# Fitting a minibinder to a Moraxella Sua5-family protein

A histidine sits just past the end of a target helix, where the chain turns into a loop, and both of the binder's contacting helices reach toward it. Around it lies a mixed surface of greasy side chains, threonines, lysines and more histidines. The target is a Sua5/YciO/YrdC/YwlC family protein from Moraxella sp. Tifton1, or possibly one domain of it.

Target sequence: MQTLYLHPQNPQPRLLKQIANALNDAQLIIYPTQMGYAILSHMNAKNNLHKISTIHQIINTTHHTLLCRSLSEAAQYADINNQQFKIIKNQSNDIARFILSPTKQTPKYLNTKNAIGIHITNHPLTNALIDLLETPVVIHELHHEIIDTTTTYEIQENLSQHIDILVDAGTINPSPLSTKNLIE

Starting binder, 94 residues: MSEILYESSMAFIDFMEDMLLEEFNDEESEEFMKEAKEAVEEKDFEKARELIKEFRKENEDDEDVKLIAESLMAIVDFMEKEHEEEEEEEEEER

Predicted structure:
């Protein structure tokens, strides 16, 4: 596992590009997000799900979840009617995933029981990364009650054999996603 | 807490089922997943492992089946360990 030290307030463009290239090469990374340190995988890297499933006991995931920069980006991958748009927009400051029906553009492996989770992020480090990728990313939250994720110490002890890159941006307090089902 | 871990484990089993049926949209794969999930829901972890091992052996030349079987085995082993820990905690509380 390689560790990269990313400045949380002024992220180095060279490191962001290196991280984006790693995701494009189907590498698994731990990255600072609005929810804290989380595992990111490229949307098209279906085989990463096998690696993640072997450590599922420390993963807080019950739905496939895409991090999107905006509702318009999310609408490419989830069917969003007018009522659902209003709900999501009114809750845009919440740390939440919204369960919606996937579109045909969503990779098949992310379509479980005709559902997908969408989180609209405004986190600067995450937006900077997605801007370089030009696609949403899959997020897998860590169980912060099982391992201490406020720093990278226990992440290194538990995940060094399973993750390709750890992006360390210092101390981050976790804020878990709530889940809001908007289907039907 | 065990309910949250159970839901996560079942979600990952569903993820593996989706990957398997994307590659092998046939009755044998569907029946395997149905039987394996039923065994897990009934907490018959030995039967679940036997089903997974048999399915992997019948498809031993397929790399996708190998990875899915390894993932399912890891999930089943974890769920059995959590079940045993719950039984131990209930005995101590009695």
């Amino acid at each position: 596992m390689q560790t990269l030290y990313l400045h949380p307030q002024n992220p180095q463009p060279r490191l962001l590009k290196q991280i984006a290239n790693a995701l494009n090469d189907a590498q698994l990374i731990i990255y600072p997000t609005q929810m804290g340190y989380a595992i990111l995988s490229h949307m098209n890297a279906k085989n990463n799900l096998h690696k993640i499933s072997t450590i599922h006991q420390i993963i807080n995931t019950t739905h496939h979840t895409l991090l999107c920069r905006s509702l318009s980006e999310a609408a490419q991958y989830a069917d969003i009617n007018n009522q659902q748009f209003k709900i999501i927009k009114n809750q845009s400051n919440d740390i939440a995933r919204f369960i919606l029906s996937p579109t045909k553009q969503t990779p098949k492996y992310l379509n479980t029981k005709n559902a997908i989770g969408i989180h609209i992020t405004n986190h600067p480090l995450t937006n900077a990364l997605i801007d370089l990728l030009e696609t949403p990313v899959v997020i897998h939250e860590l169980h912060h009650e099982i391992i201490d994720t406020t720093t990278t110490y226990e992440i290194q002890e538990n995940l060094s054999q399973h993750i390709d890159i750890l992006v360390d941006a210092g101390t981050i307090n976790p804020s878990p996603l709530s889940t809001k089902n908007l289907i039907e | 807490m065990s309910e949250i871990l159970y839901e996560s484990s079942m979600a990952f089993i569903d993820f593996m089922e989706d990957m398997l049926l994307e590659e092998f949209n046939d009755e044998e794969s569907e029946e395997f997943m149905k039987e394996a999930k039923e065994a897990v829901e009934e907490k018959d972890f030995e039967k679940a492992r036997e089903l997974i091992k048999e399915f992997r052996k019948e498809n031993e030349d397929d790399e996708d089946v190998k990875l899915i079987a390894e993932s399912l085995m890891a999930i089943v082993d974890f769920m059995e360990k959590e079940h045993e820990e719950e039984e131990e905690e209930e005995e101590e509380e009695r």

The histidine is target His56. The binder lays helix 1 along the site, from His56 toward Thr112 and Lys113, while helix 4 meets target His50, Ser53, His56 and Gln57. Each trial makes one or more replacements in the incumbent, the best design so far. All structures and outcomes here are computed, and none was measured in an assay.

## 1. Phe12Leu

Phe12Leu, in helix 1, is predicted to impair binding severely. The binder's phenylalanine nestles among target Ile52, Ser53, His56, Ile59 and Thr61. With leucine, the binder cannot be placed reliably, so there are no new contacts to inspect. Leucine is hydrophobic too, which suggests that the ring's size or flat shape matters.

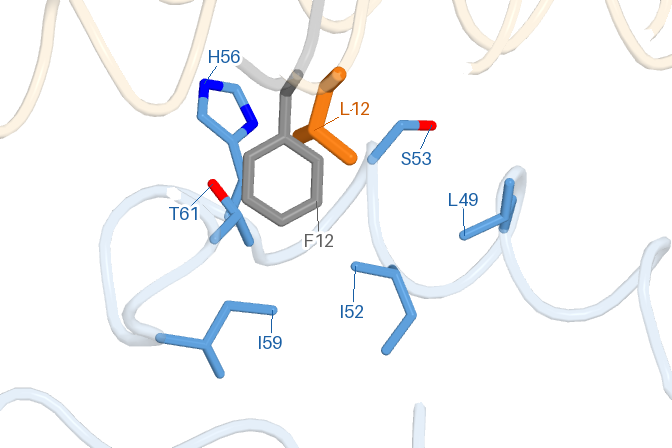
Phe12Leu near target Ile52, Ser53, His56 and Ile59, with the old side chain in gray, the new one in orange and target residues in blue. These views use one predicted model apiece and draw its polar contacts as dashes; the description keeps to bonds found in a majority of the models.

## 2. Phe12Arg

Phe12Arg also comes out far behind in the prediction, and again the complex is too uncertain to interpret. Arginine has length to spare, but a flexible, charged side chain is probably a poor substitute for a ring resting against target Ile52 and Ile59.

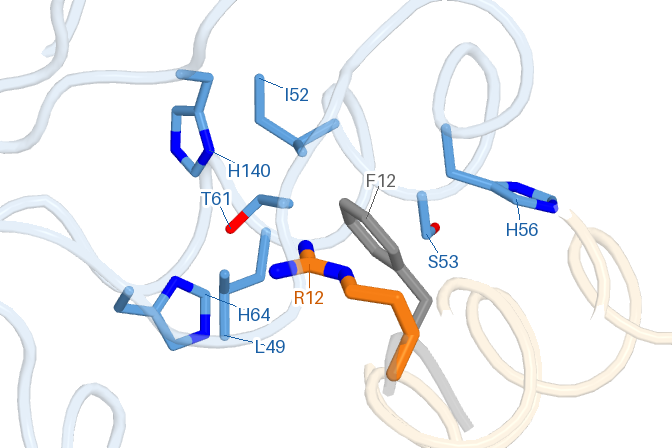
Phe12Arg with target Leu49, Ile52, Ser53 and His56.

## 3. Asp18Asn

Asp18Asn, farther along helix 1, is predicted to improve binding. The aspartate touches target Thr112 and hydrogen bonds to it. Asparagine instead hydrogen bonds to the backbone of target Lys108, Tyr109 and Asn111, where a helix gives way to a loop.

Such places often expose backbone carbonyls. An amide can donate hydrogen bonds to them and a charged carboxylate cannot, which plausibly explains the gain. Asn18 joins the incumbent.

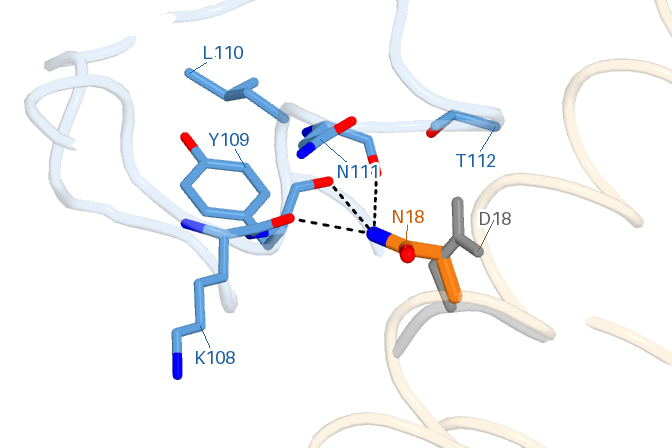
Asp18Asn beside target Lys108, Tyr109, Asn111 and Thr112.

## 4. Ala11Thr

With Ala11Thr in helix 1, the design is predicted to bind more tightly. Both side chains rest on target Thr62, but the larger threonine may cover it more fully. Binder Leu5 also gains contact with target Gln57, so a small shift of the helix could contribute. Thr11 is carried forward.

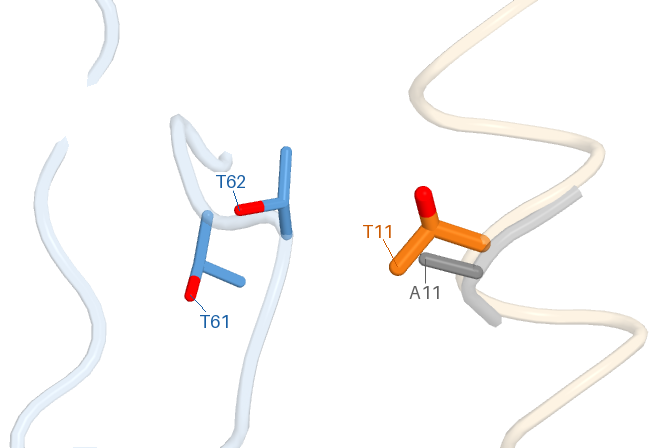
Ala11Thr next to target Thr61 and Thr62.

## 5. Phe12Leu + Asn18Phe + Ile75Val

Phe12Leu + Asn18Phe + Ile75Val is expected to hurt badly, and no dependable complex emerges. The set removes the ring at binder position 12, gives up the backbone hydrogen bonds of Asn18, and shortens Ile75, which lies against target His56 from helix 4. Phe12Leu was very damaging alone, so the other two cannot be judged here.

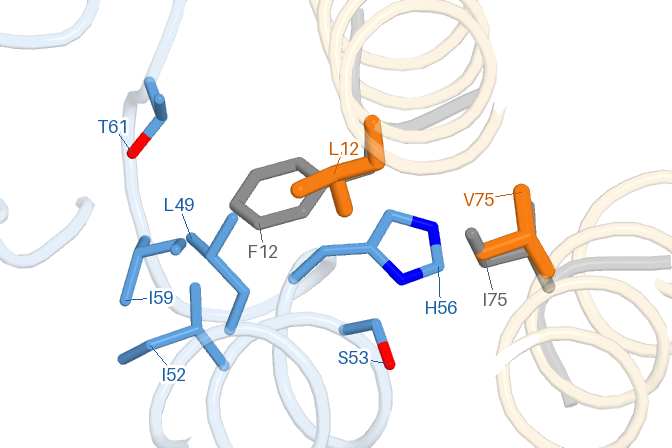
Phe12Leu and Ile75Val with target Ile52, Ser53, His56 and Ile59.

## 6. Phe15His

Phe15His, in the middle of helix 1, is predicted to diminish binding. Phenylalanine spans target Leu49, His63, His64 and Thr112. Histidine stays against His64 and Thr112 and hydrogen bonds to both, but lets go of Leu49 and His63. The new polar bonds apparently do not repay the lost packing.

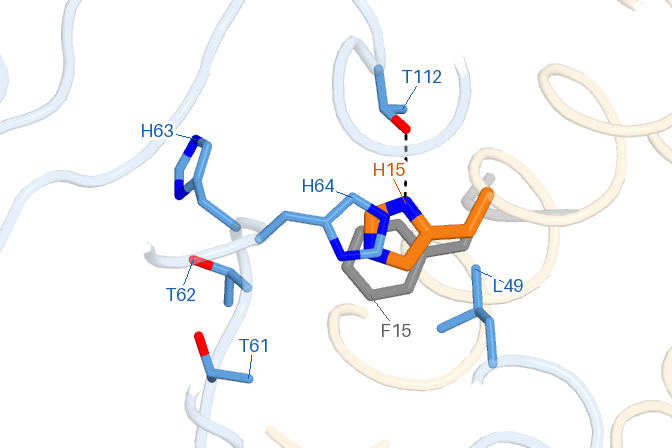
Phe15His among target Leu49, His63, His64 and Thr112.

## 7. Thr11Asn + Asn18Ser + Glu22Tyr

Thr11Asn + Asn18Ser + Glu22Tyr, all in helix 1, finishes about level in the prediction. Asn11 trades packing on target Thr62 for a hydrogen bond to the Thr61 backbone. Ser18 rests on Thr112 without the backbone bonds that asparagine made. Tyr22 keeps the glutamate's contact with target Lys108 and both touches and hydrogen bonds to Asn111.

Elsewhere, binder Met19 reaches target Tyr109, and binder Asp64 forms a salt bridge with target Lys46. Gains and losses may cancel, and the incumbent stays.

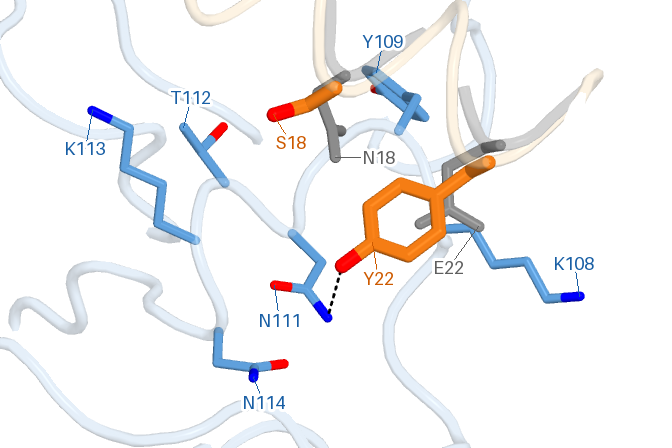
Asn18Ser and Glu22Tyr near target Lys108, Tyr109, Asn111 and Thr112.

## 8. Phe12Ile + Phe15Ile + Ile68Gln

Phe12Ile + Phe15Ile + Ile68Gln is predicted to bind far more weakly, with no trustworthy arrangement of the two proteins. Both helix 1 rings become smaller, branched side chains, while helix 4 presents a polar residue where isoleucine met target His50. Losing Phe12 may be enough to explain this, but the effects cannot be separated.

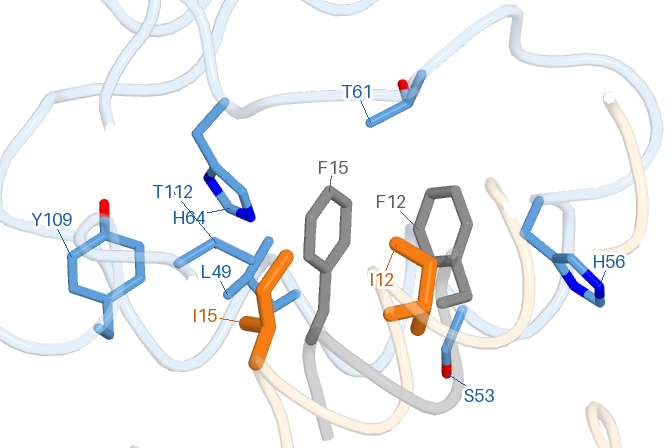
Phe12Ile and Phe15Ile with target Leu49, Ser53, His56, His64 and Thr112.

## 9. Glu23Arg

Glu23Arg, near the far end of helix 1, leaves predicted binding essentially unchanged. The glutamate forms a salt bridge with target Lys46, whereas arginine finds no lasting partner. Exposed salt bridges compete with water and often contribute little, as seems true here. The replacement is not kept.

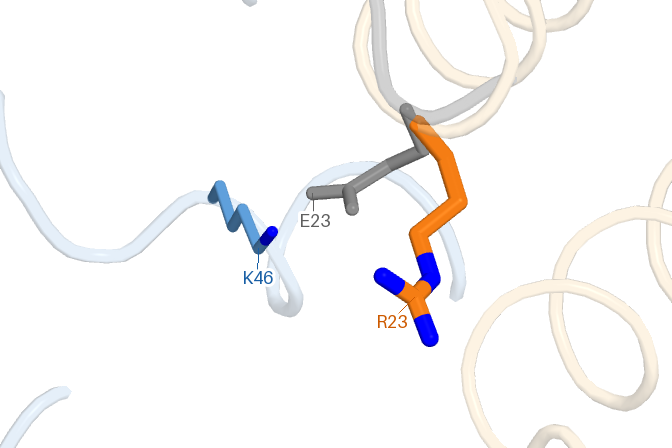
Glu23Arg opposite target Lys46.

## 10. Phe15Arg

Phe15Arg comes out behind in the prediction. Arginine still lies against target Leu49 and His64 but loses His63 and Thr112, and the salt bridge from binder Asp14 to target Lys113 disappears. Histidine and arginine each preserve only part of the phenylalanine's footprint, suggesting that a broad nonpolar ring spans this patch better.

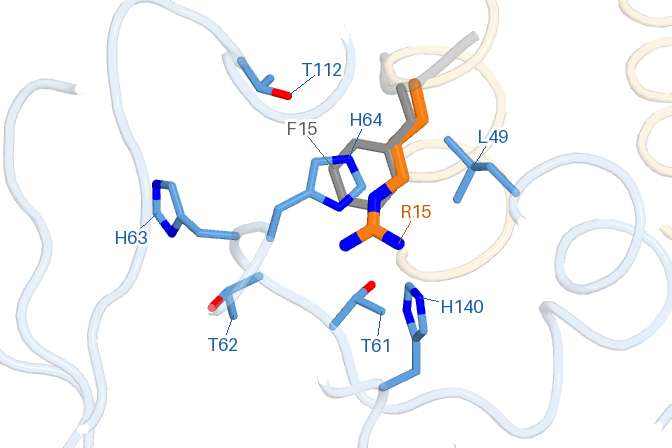
Phe15Arg amid target Leu49, His63, His64 and Thr112.

## 11. Ile68Gln

On its own, Ile68Gln in helix 4 is expected to hurt. Both side chains lie against target His50, so the contacts do not explain the difference. Isoleucine may simply offer the histidine ring a better nonpolar surface.

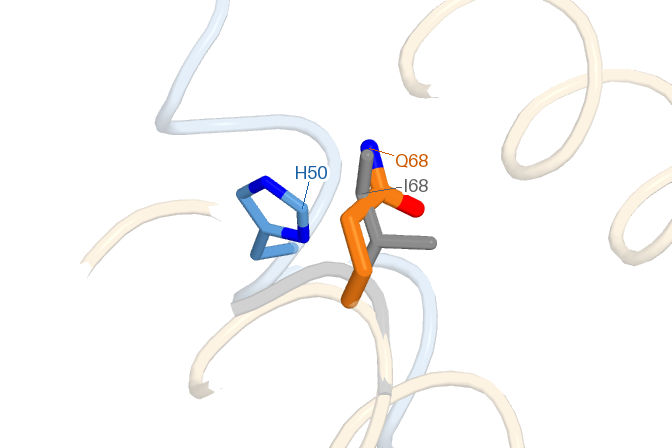
Ile68Gln beside target His50.

## 12. Lys66Val + Phe78Tyr + Glu91Lys

Lys66Val + Phe78Tyr + Glu91Lys, all in helix 4, makes no clear difference to predicted binding. Binder positions 66 and 91 have no persistent contact with the target before or after. Tyr78 sits on target His56 and Gln57 as phenylalanine did, so the added hydroxyl appears to be tolerated. None is carried forward.

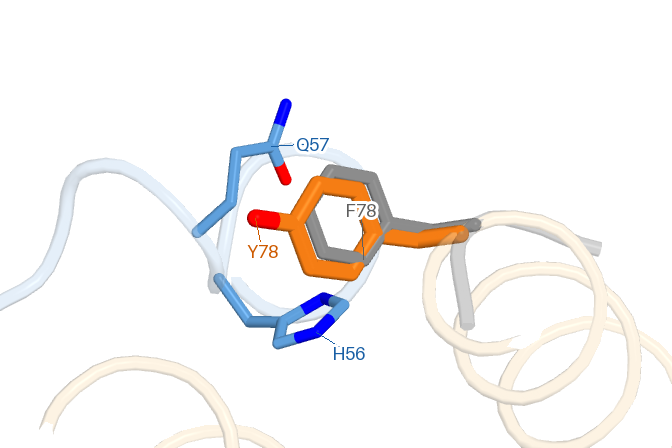
Phe78Tyr against target His56 and Gln57.

## 13. Asp14Pro

Asp14Pro, within helix 1, is predicted to diminish binding sharply. The aspartate's salt bridge to target Lys113 is gone, and proline only grazes Thr112. Binder Ser8 switches its hydrogen bond from the target His56 backbone to His143, binder Phe15 leaves Thr112, and binder Glu23 loses target Lys46.

Proline lacks the backbone NH that a helix needs. Changes this widespread suggest a disturbed helix as well as a missing charge.

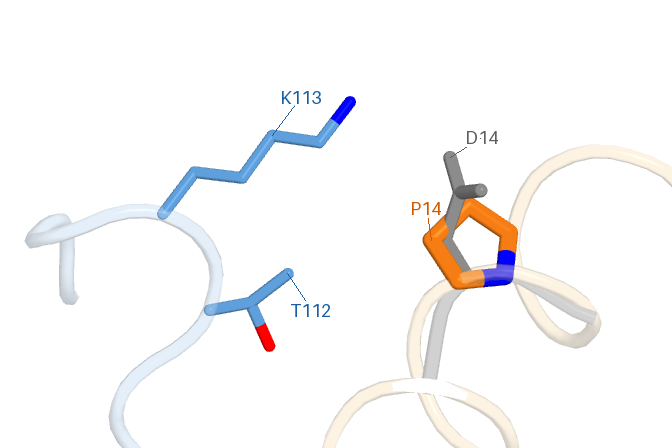
Asp14Pro near target Thr112 and Lys113.

## 14. Ile4Gln + Met16Phe + Ala74His

Ile4Gln + Met16Phe + Ala74His is predicted to boost binding. At the start of helix 1, Gln4 keeps isoleucine's contact with target His143 and adds a hydrogen bond to it. Phe16 extends methionine's contact with target Leu49 to His50 and Ser53. In helix 4, where Ala74 had no stable contact, histidine rests on target Thr54 and hydrogen bonds to its backbone.

Binder Phe12 also gains target Leu49, while binder Met19 loses target His50 and binder Ser71 loses its bond to target Ser53. Broader packing and new hydrogen bonds could both help, but no single replacement can take the credit. All three enter the incumbent.

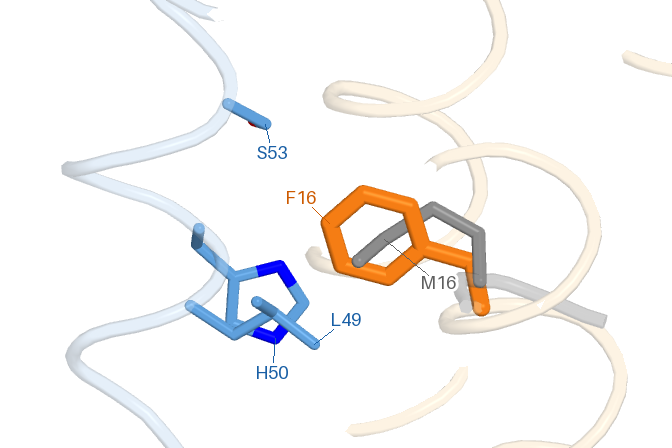
Met16Phe alongside target Leu49, His50 and Ser53.

## 15. Leu5Ile + Phe15His + Glu23Asn

Leu5Ile + Phe15His + Glu23Asn, all in helix 1, roughly ties the incumbent in the prediction. Ile5 loses leucine's contact with target Gln57. His15 again gives up Leu49 and His63 while hydrogen bonding to His64 and Thr112. Asn23 just brushes target Lys46, which Glu23 no longer holds in this incumbent.

Binder Asp14 gains packing on target Lys113, and binder Lys37 is no longer close to that like charge, though Asn18 loses its bond to the target Asn111 backbone. Phe15His was unfavorable alone, so its cost may depend on its surroundings or be offset here. The incumbent is unchanged.

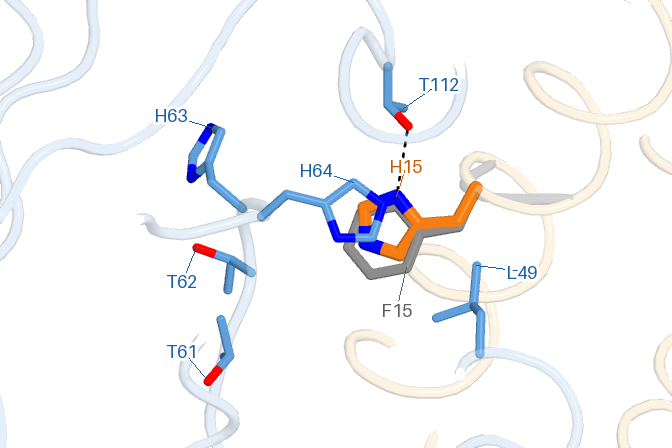
Phe15His with target Leu49, His63, His64 and Thr112.

## 16. Phe12Leu

Phe12Leu, now made in the current incumbent, is predicted to bind much more weakly. This time the complex can be interpreted: leucine keeps target Ser53 and His56 but misses Leu49, Ile52 and Ile59, precisely the ring's hydrophobic partners.

Binder Thr11 and Phe15 pick up target Thr61, and binder Ser71 regains target Ser53, but binder Leu5, Ser8 and His74 all lose contacts. The ring seems both to fill the hydrophobic patch and to keep its neighbors in position.

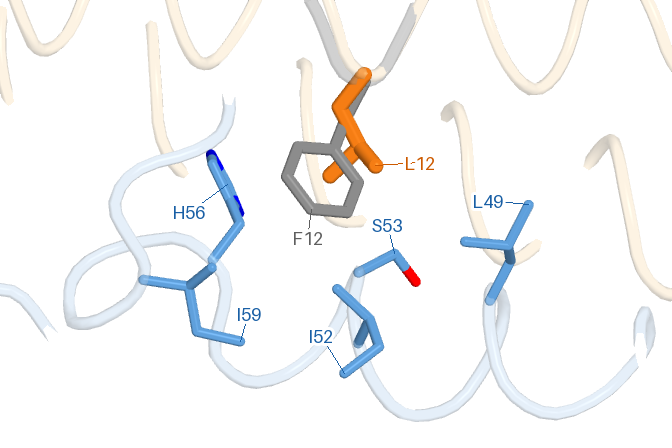
Phe12Leu surrounded by target Leu49, Ile52, Ser53, His56 and Ile59.

## 17. Ser8His + Phe12Ser + Phe16Asn

Ser8His + Phe12Ser + Phe16Asn falls far behind in the prediction, leaving the binder's placement unresolved. The set replaces the serine that bonds to the target His56 backbone and swaps both rings along target Leu49 and Ser53 for small polar groups. Stripping that hydrophobic surface from helix 1 is a likely cause, although no replacement is isolated.

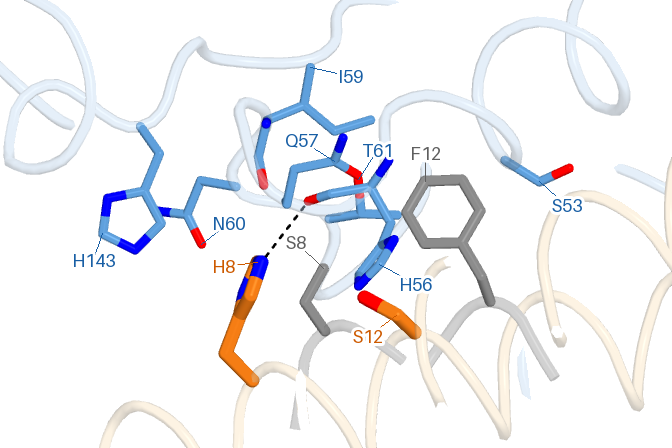
Ser8His and Phe12Ser near target Ser53, His56, Gln57 and Ile59.

## 18. Asp14Pro

Asp14Pro is again expected to hurt greatly, this time in the newer incumbent. Light contact with target Thr112 takes the place of the Lys113 salt bridge. Binder Ser8 moves from the backbone of target His56 to that of Ile59, and binder Phe12 loses target Leu49 and Ser53. Binder Met19 and Ser71 recover earlier contacts, apparently too little to offset a disturbed helix.

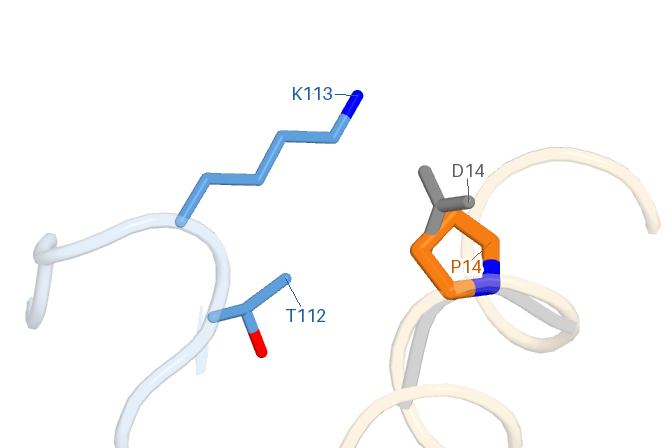
Asp14Pro beside target Thr112 and Lys113.

## The best design and what this target wants

The best design comes from trial 14 and carries Ile4Gln + Ala11Thr + Met16Phe + Asp18Asn + Ala74His. It is predicted to bind far more tightly than the starting binder, and its interface is modelled with confidence.

Final binder: MSEQLYESSMTFIDFFENMLLEEFNDEESEEFMKEAKEAVEEKDFEKARELIKEFRKENEDDEDVKLIAESLMHIVDFMEKEHEEEEEEEEEER

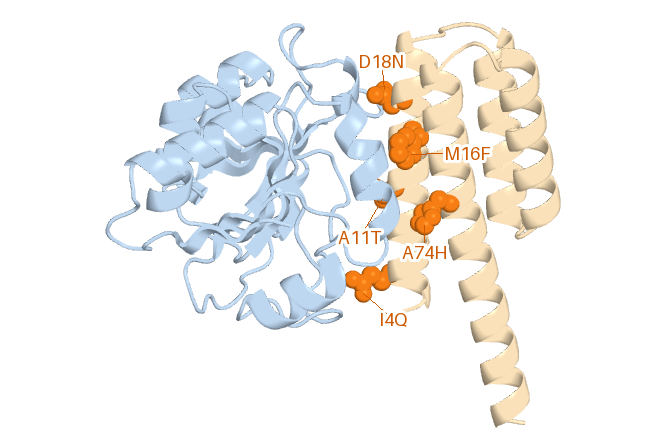
The whole final complex, with the target in pale blue, the binder in pale orange and side chains that differ from the start as orange spheres.

Above all, the predictions favor phenylalanine at binder position 12, against target Leu49, Ile52, Ser53, His56 and Ile59. Every design without it falls far behind. They also favor phenylalanine at 15, spanning target Leu49, His63, His64 and Thr112, although histidine is tolerated in one combination.

Around this core, the predictions favor a neutral amide at binder position 18 for the target backbone at Lys108, Tyr109 and Asn111, and threonine over alanine at 11, against target Thr62. Binder Gln4, Phe16 and His74 are supported as a group. In helix 4, isoleucine is preferred to glutamine at 68, and either phenylalanine or tyrosine seems to fit at 78. The salt bridge from binder position 23 appears dispensable.

The predictions argue against shrinking or charging the ring at binder position 12, putting arginine at 15, and interrupting helix 1 with proline at 14, where aspartate pairs with target Lys113. They favor an unbroken helix with an aromatic center and hydrogen bonds added around its edges.